The site on this target, a 4Fe-4S ferredoxin-type domain-containing protein from Eubacteriales, posed a problem of mixed chemistry. Its helices and loops interspersed acidic and basic side chains with nonpolar ones, so a binder had to cover hydrophobic surface while accommodating charges of both signs. The binder was a nanobody, numbered here sequentially along its chain. All structures and outcomes described were computational predictions, and none was tested experimentally.

Target sequence: MKNDFRGNCVYCGHCQPCPSEIDIATVNKYMDIARLTPEHVPPSIKSHYQNLLHRGDECIGCRSCEKRCPFGVPVIENMAEASRVFGMGGNKASAE

Starting nanobody sequence: DVQLVESGGGLVQPGGSLRLSCAYSGSIDSMYFMDWYRQAPGKERELVAGIFINYRRYADSTNYADSVKGRFTISRDSAKNTVYLQMNSLKPEDTAVYYCNARLVYYGRPYNYWGQGTQVTVSS

In silico complex, binder last:
């Protein structure tokens, strides 16, 4: 049987630990929501993403998460995609 | 739009070395994949080496086909829009057209950019 589970995150957390401490399941969830309405991503989802301690642009491509995932989720691609879609949101730790 | 241009191919004796370059122009994201593929006559195009690039984290993550592991090294020049494939200990079975590929995903849609290829011939 080939690849029946590839690509779809079920938010199970088996991908952890991430060396960048990215909450991969939460980022994947926000990306799944954004893909439903690409012409208008809900502002609340953008805000929730921006409030994460560690965001997709912190991915170093180590592949540990993808090796652990039983469903073949392309996690590195998803982290990079999230950075493109949600952008360089504000950092809560910024000195302002 | 992204344009990719490969260079550095040529004729080399077995055991020799070559360095391929893939120069890219246009706007690519700060996080993306660059891959080298090759296609020998009568064979399917195959992945040779890949690099995931994150400009913000100094983290380039590489992978290699088993047939080239230990002999080929993929790298990039952070000051130039260029990815390299250093090919050492070349064998006649490495003879192929080598293609550079850049890929990213945006709202679930894949985007792939290909160069025109550069010929590598390993022969005495």
């Amino acid at each position: 049987m080939k690849n029946d589970f590839r690509g779809n995150c079920v938010y199970c957390g088996h991908c952890q630990p991430c060396p960048s401490e990215i909450d991969i399941a939460t980022v994947n969830k926000y990306m799944d929501i954004a893909r439903l309405t690409p012409e208008h991503v809900p502002p609340s989802i953008k805000s929730h993403y921006q409030n994460l301690l560690h965001r997709g642009d912190e991915c170093i491509g180590c592949r540990s998460c993808e090796k652990r995932c039983p469903f073949g989720v392309p996690v590195i691609e998803n982290m990079a995609e999230a950075s493109r879609v949600f952008g360089m949101g504000g950092n809560k730790a910024s000195a302002e | 739009d992204v344009q990719l241009v490969e260079s550095g191919g040529g004729l080399v004796q077995p055991g020799g070395s070559l360095r391929l370059s893939c120069a890219y122009s246009g706007s690519i994201d700060s996080m993306y994949f660059m891959d080298w593929y090759r296609q020998a006559p009568g064979k399917e195009r195959e992945l040779v080496a890949g690099i995931f690039i994150n400009y913000r984290r100094y983290a380039d993550s590489t992978n290699y086909a088993d047939s080239v592991k230990g002999r080929f090294t993929i790298s990039r020049d952070s000051a130039k829009n260029t990815v390299y494939l250093q090919m050492n200990s070349l064998k006649p079975e490495d003879t192929a057209v080598y293609y550079c590929n850049a890929r990213l995903v945006y709202y679930g849609r894949p985007y792939n950019y290909w160069g025109q290829g550069t010929q590598v011939t390993v022969s005495s």

In the starting model, CDR1 lay against target D57, I76, E77, A80 and R84. CDR2 and the adjoining framework met the stretch from target D57 to R63, while CDR3 reached E77, E81, R84 and a nonpolar patch formed by A34, P38, V41 and V85. Each variant was made from the best design at that point, termed the parent sequence, and compared with it.

With R57Y in place, the binder was predicted to roughly match the parent sequence, which was kept. Binder R57 in CDR2 had formed a salt bridge with target E58, whereas the tyrosine rested against target D57 and E58. Either the ion pair contributed little or the new packing compensated for it.

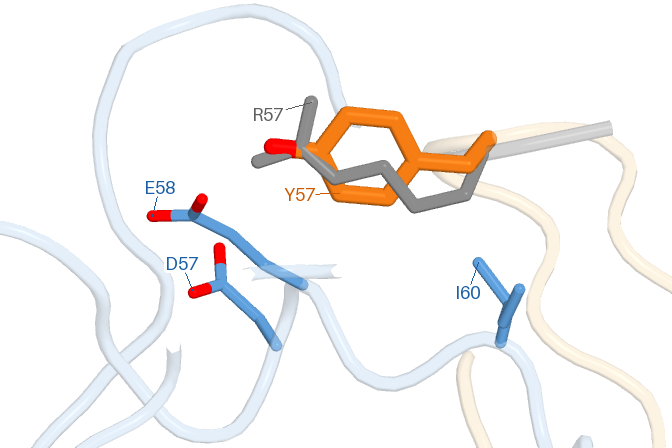
R57Y is shown near target D57, E58 and I60, with the old side chain gray, the new one orange and target residues blue. Throughout, dashed lines are the polar contacts of just the one model drawn; the text counts only contacts that most of the models share.

Predicted binding by the D29Q+F52V variant trailed far behind that of the parent sequence, and no reliable complex was obtained. The mutations removed the charge that paired CDR1 D29 with target R84 and shrank CDR2 F52, which had covered target I60, G61 and I76. Valine may have left that hydrophobic surface underfilled, but the two effects could not be separated.

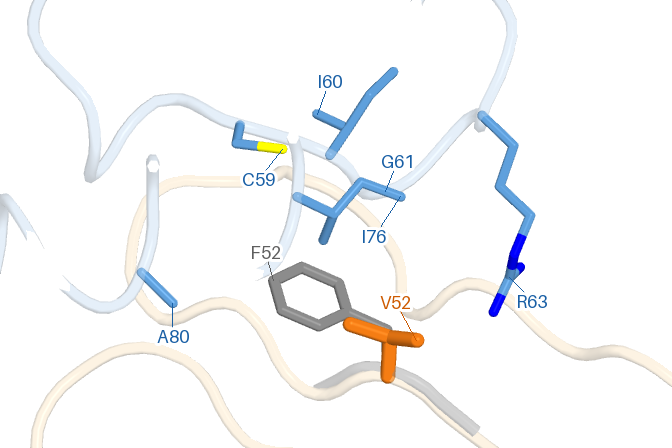
F52V is overlaid on the parent pose near target I60, G61 and I76.

Following F52L+V105E, the target was expected to be bound far more weakly, with no dependable binding geometry. Leucine kept binder position 52 hydrophobic but lacked the flat ring. In CDR3, V105 had contacted target E81 and made a backbone hydrogen bond to R84. A glutamate there could have been repelled by E81, although either mutation might have caused the loss.

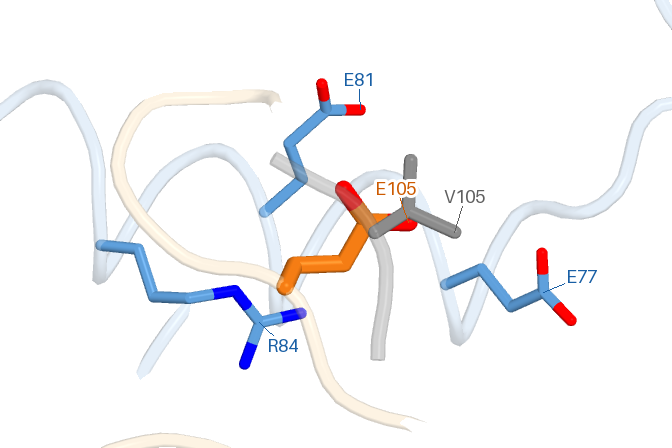
V105E is overlaid on the parent pose near target E77, E81 and R84.

With M31T in place, the binder was modelled as greatly underperforming the parent sequence, and its placement became uncertain. M31 in CDR1 had lain against target D57 and A80, with its backbone hydrogen-bonded to R84. The short, branched threonine probably could not reproduce the reach of a flexible, nonpolar methionine.

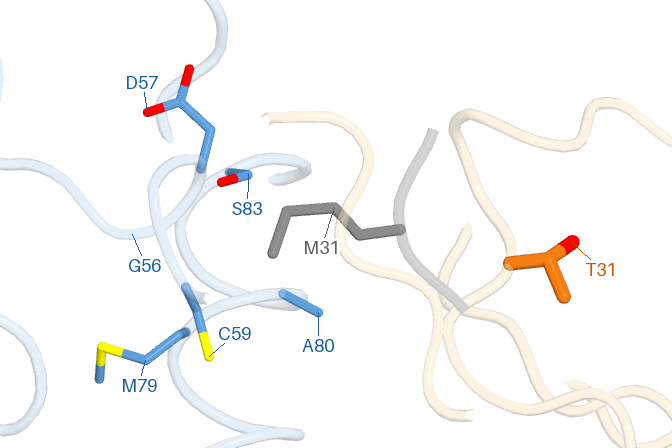
M31T is overlaid on the parent pose near target G56, D57, M79 and A80.

Computed binding by the M31R+F33R+A59Y variant fell far short of that of the parent sequence, without a well-defined complex. Charges replaced both M31 and its CDR1 neighbour F33, which had contacted target I76 and E77. In CDR2, a large ring replaced the A59 methyl group beside target I60. Buried charge and crowding were both plausible causes.

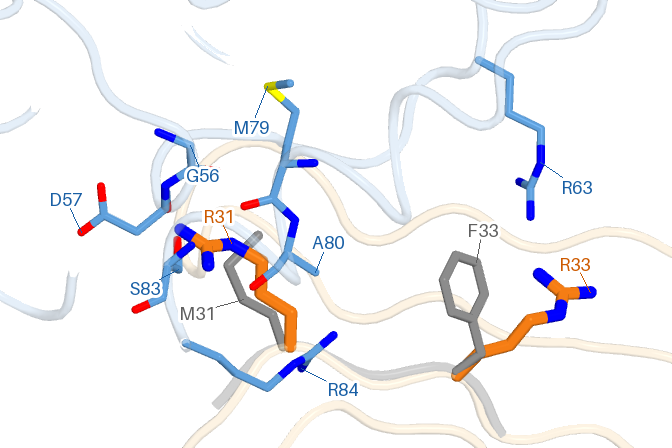
M31R and F33R are overlaid on the parent pose near target D57, R63, A80 and R84.

Following F52M+Y106E+Y107F, predicted binding was much poorer, and the binder could not be placed with confidence. Besides the ring at binder position 52, the variant lost that of CDR3 Y106, which had lain against target R84 and V85. It also lost the hydroxyl of Y107, the residue on the nonpolar patch. Glutamate might have paired with R84 but would have suited V85 poorly; no individual effect was isolated.

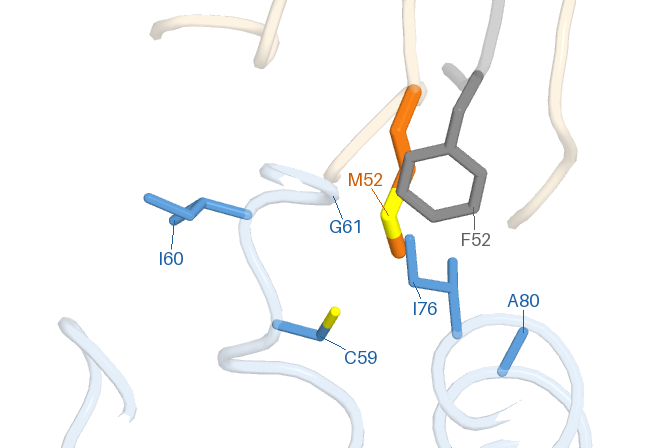
F52M is shown near target I60, G61 and I76.

With R57A in place, the binder was predicted to outbind the parent sequence, and this variant became the new parent. The alanine gave up the salt bridge to target E58 and only grazed target D57, E58, C59 and I60. Together with the tyrosine result, this suggested that the ion pair was dispensable. The contacts did not explain the gain itself.

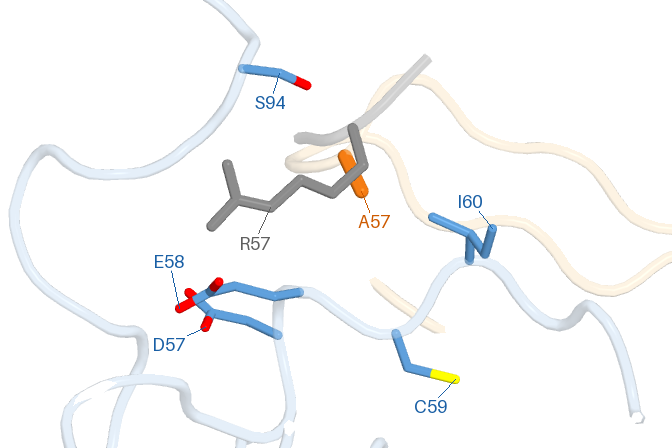
R57A is shown near target D57, E58, C59 and I60.

Modelled binding by the R56Q+Y58Q+Y106H variant was far below that of the parent sequence, and no trustworthy arrangement emerged. In the current parent, CDR2 R56 contacted target M88, formed a salt bridge with D57 and hydrogen-bonded to the G89 backbone. Binder Y58 had no persistent target contact. Loss of the arginine charge or the smaller, more polar ring at position 106 could each have mattered, as could a change in loop shape.

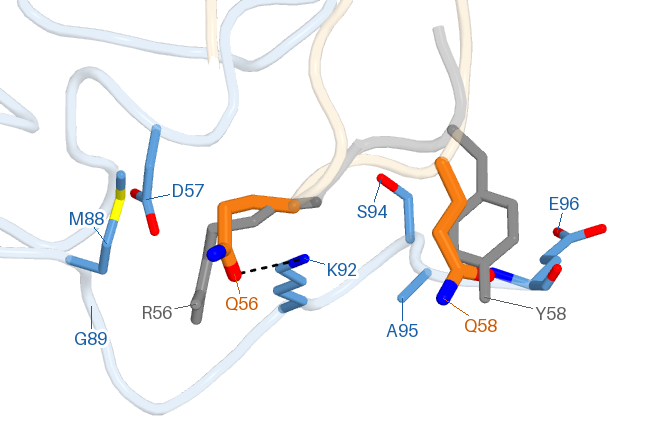
R56Q and Y58Q are shown with target D57, M88 and G89.

Following D29Y+Y107L, the target was expected to be bound better than by the parent sequence, and both mutations were carried forward. Binder Y29 stayed against target R84 without the salt bridge. L107 retained the contacts with target A34, P38, V41 and V85 and the backbone hydrogen bond to E81, while binder M31 gained contact with target G56. Leucine appeared to suit the aliphatic patch, but neither mutation could be credited alone.

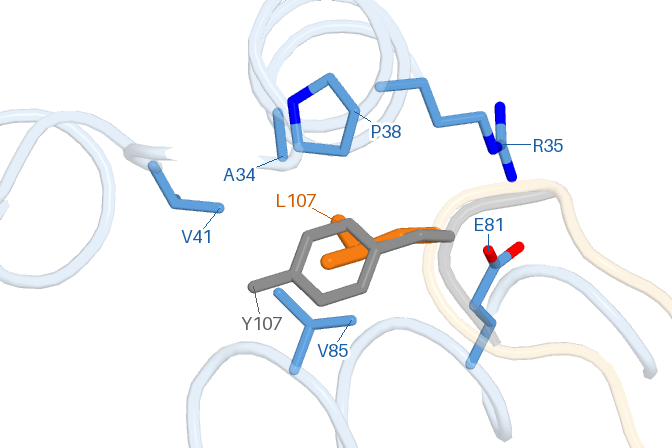
Y107L is shown among target A34, P38, V41, E81 and V85.

With Y106L in place, the binder was computed to perform far worse than the parent sequence. Where the tyrosine had packed against target R84 and V85, leucine made only glancing contact with these residues and E81. Hydrophobicity alone thus seemed insufficient, perhaps because a broad aromatic face could lie along the arginine while also covering the valine.

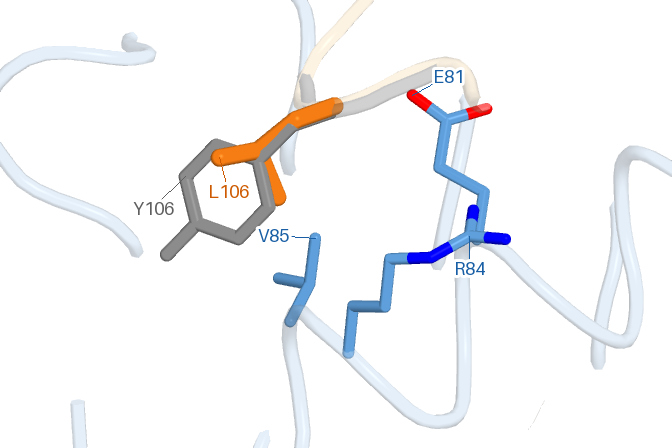
Y106L is shown near target E81, R84 and V85.

Predicted binding by the Y29H+Y32Q+A57K variant surpassed that of the parent sequence, and all three mutations were adopted. Binder H29 contacted target S83 as well as R84, and K57 lay against target E58 and I60 without forming a salt bridge. In CDR1, Y32 had only brushed R84, and Q32 made no lasting contact. Binder F33 gained contact with target A80, while V105 lost its backbone hydrogen bond to R84. Broader packing may have outweighed that loss, though the contributions were not resolved.

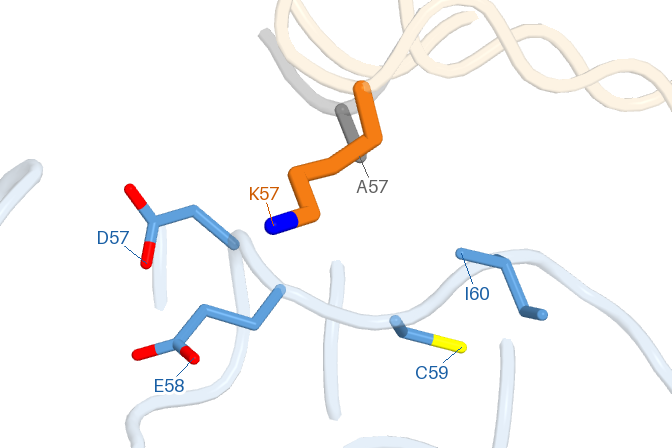
A57K is shown near target D57, E58, C59 and I60.

Following G108D, predicted binding was far weaker than that of the parent sequence, and the complex was poorly defined. G108 in CDR3 had hydrogen-bonded through its backbone to target E81. Aspartate would have brought a like charge close to that glutamate, and any side chain might have crowded the site or restricted the loop backbone.

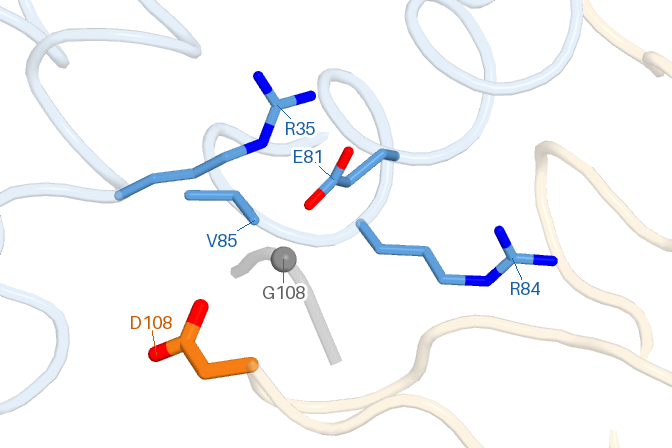
G108D is overlaid on the parent pose near target R35, E81, R84 and V85.

With L107Y+G108Y in place, the binder was predicted to fall well behind the parent sequence by a large margin, with no reliable placement. Both parent residues had made backbone hydrogen bonds to target E81. Tyrosine at binder position 107 had been accommodated on the nonpolar patch in earlier designs, so the bulk added at 108 was the likelier cause.

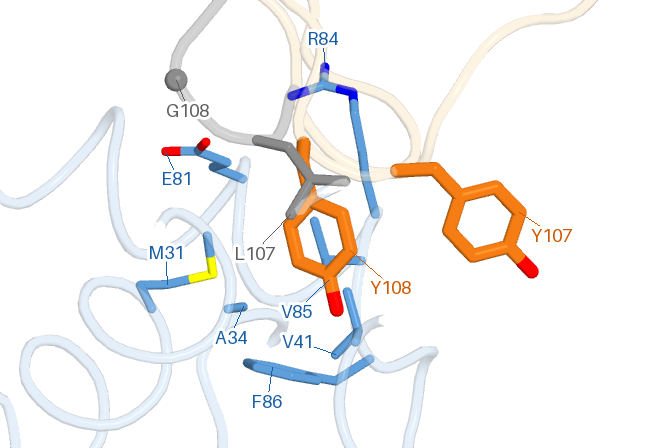
L107Y and G108Y are overlaid on the parent pose near target A34, V41, E81 and V85.

Computed binding by the L107I variant trailed that of the parent sequence. Isoleucine preserved the backbone hydrogen bond to target E81 and the contacts with P38 and V85, but it touched R35 in place of A34 and V41. Branching nearer the backbone probably kept it from spanning the patch as both leucine and tyrosine had.

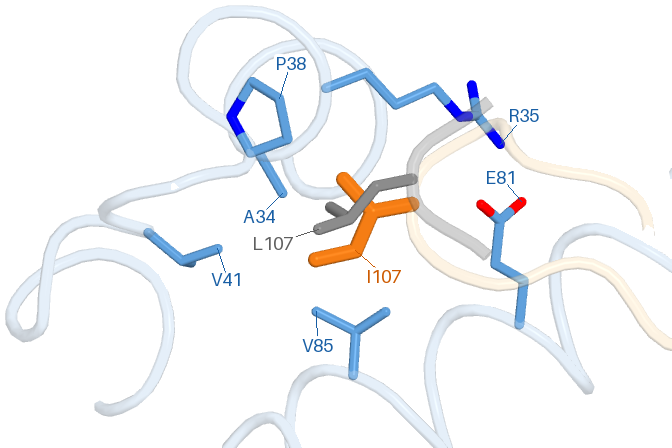
L107I is shown among target A34, R35, P38, V41 and V85.

Following F33P, the target was expected to be bound far less well, and no credible complex was found. Binder F33 had covered target I76, E77 and A80. Proline removed the aromatic surface and constrained the backbone, either of which could have disrupted this part of CDR1.

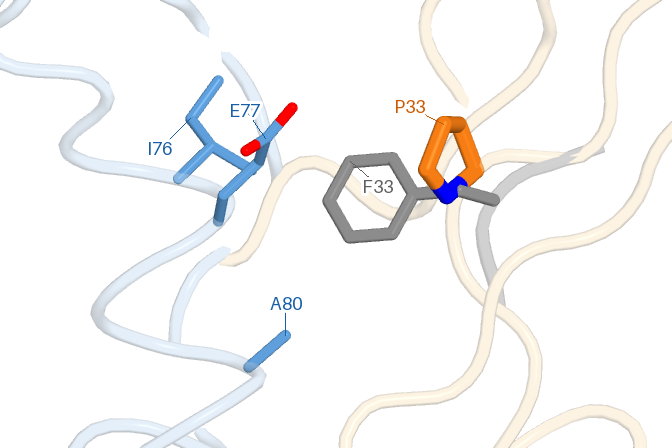
F33P is overlaid on the parent pose near target I76, E77 and A80.

With F33H+Y106G in place, the binder was modelled as greatly underperforming the parent sequence, again without a settled position. Histidine offered a smaller, polar ring to target I76 and A80, and glycine removed the side chain that had covered R84 and V85. Given the earlier leucine result, losing binder Y106 might have been enough, so the effect of histidine remained unknown.

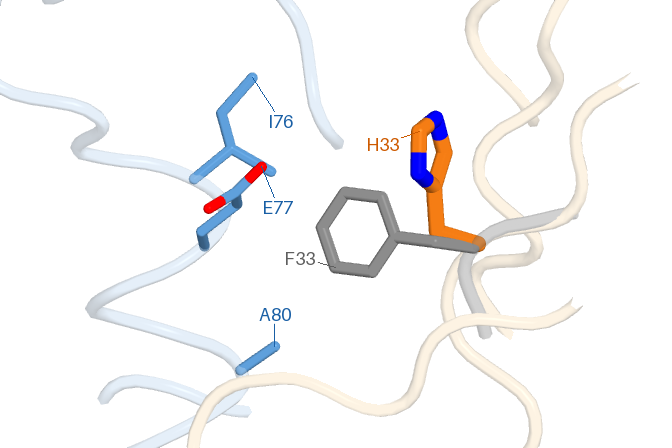
F33H is overlaid on the parent pose near target I76, E77 and A80.

Predicted binding by the G108F variant lagged far behind that of the parent sequence, and its geometry was unreliable. Phenylalanine carried no charge, yet it fared as poorly as aspartate. This pointed to a need for glycine's small size or backbone freedom where CDR3 hydrogen-bonded to target E81.

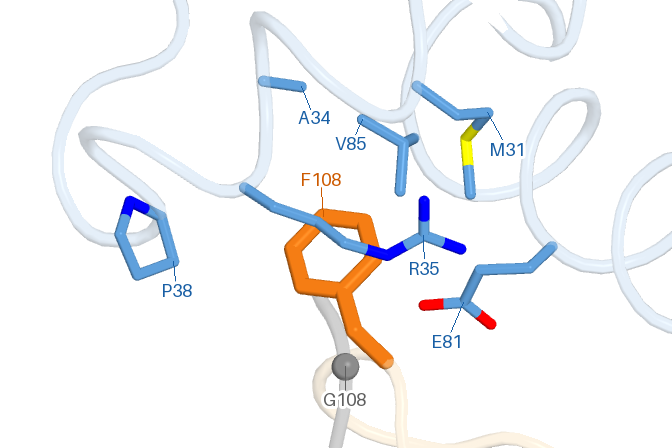
G108F is overlaid on the parent pose near target A34, R35, E81 and V85.

Following N54D+V105Y, computed binding was much worse than that of the parent sequence, and the binder had no dependable placement. CDR2 N54 had hydrogen-bonded to the backbone of target D57 and C59. Aspartate lacked its side-chain hydrogen-bond donor and added negative charge near an acidic stretch. Tyrosine may also have been too large for the place of V105 against target E81, and the two effects were not distinguished.

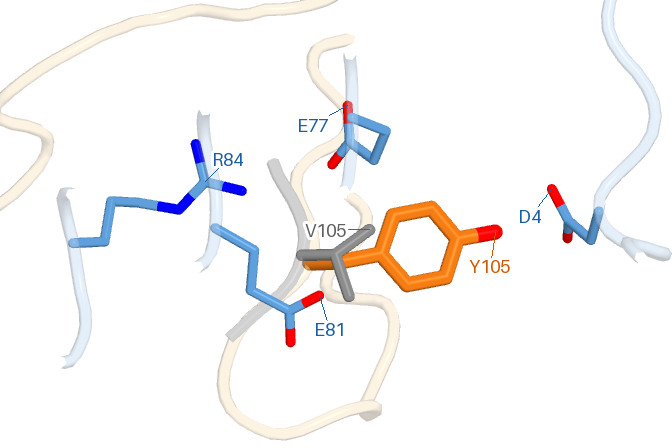
V105Y is shown near target E77, E81 and R84.

The best design overall was the one obtained with Y29H+Y32Q+A57K, which differed from the starting nanobody by D29H+Y32Q+R57K+Y107L. It was predicted to bind far better than the start, although its interface was modelled with only moderate confidence.

Final nanobody sequence: DVQLVESGGGLVQPGGSLRLSCAYSGSIHSMQFMDWYRQAPGKERELVAGIFINYRKYADSTNYADSVKGRFTISRDSAKNTVYLQMNSLKPEDTAVYYCNARLVYLGRPYNYWGQGTQVTVSS

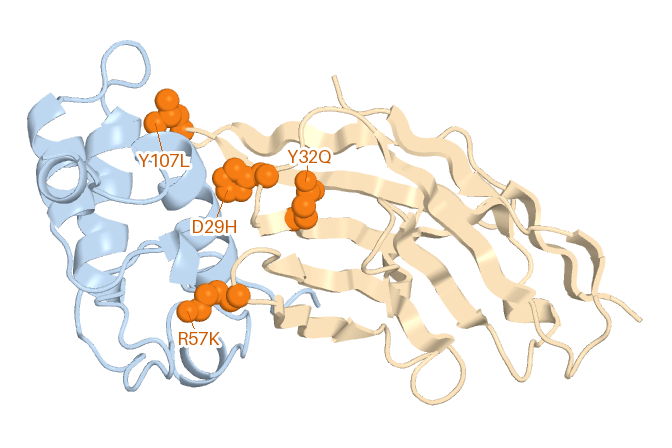
The final complex is shown with the target pale blue, the binder pale orange and side chains differing from the start as orange spheres.

Overall, the predictions favored well-fitted packing combined with backbone hydrogen bonds. The clearest preferences, supported by single mutations, were for a long nonpolar methionine at binder position 31 against target G56, D57, M79 and A80, phenylalanine at 33 over I76 and A80, tyrosine at 106 along R84 and V85, and glycine at 108 beside E81. At 107, leucine spanned target A34, P38, V41 and V85 and was preferred to isoleucine.

Retaining binder F52 over target I60, G61 and I76 also appeared favorable, as did keeping N54, R56, A59 and V105, but these were changed only in combinations. The hydrogen bonds from binder S61 to target G61 and R63, and the salt bridge from binder R103 to target E77, persisted but were never probed. Positions 29 and 57 accepted varied side chains and did not need their original salt bridges. The predictions argued against shortening or removing the side chains that covered nonpolar surface, adding a side chain at 108 and, more tentatively, placing acidic residues near target D57 or E81.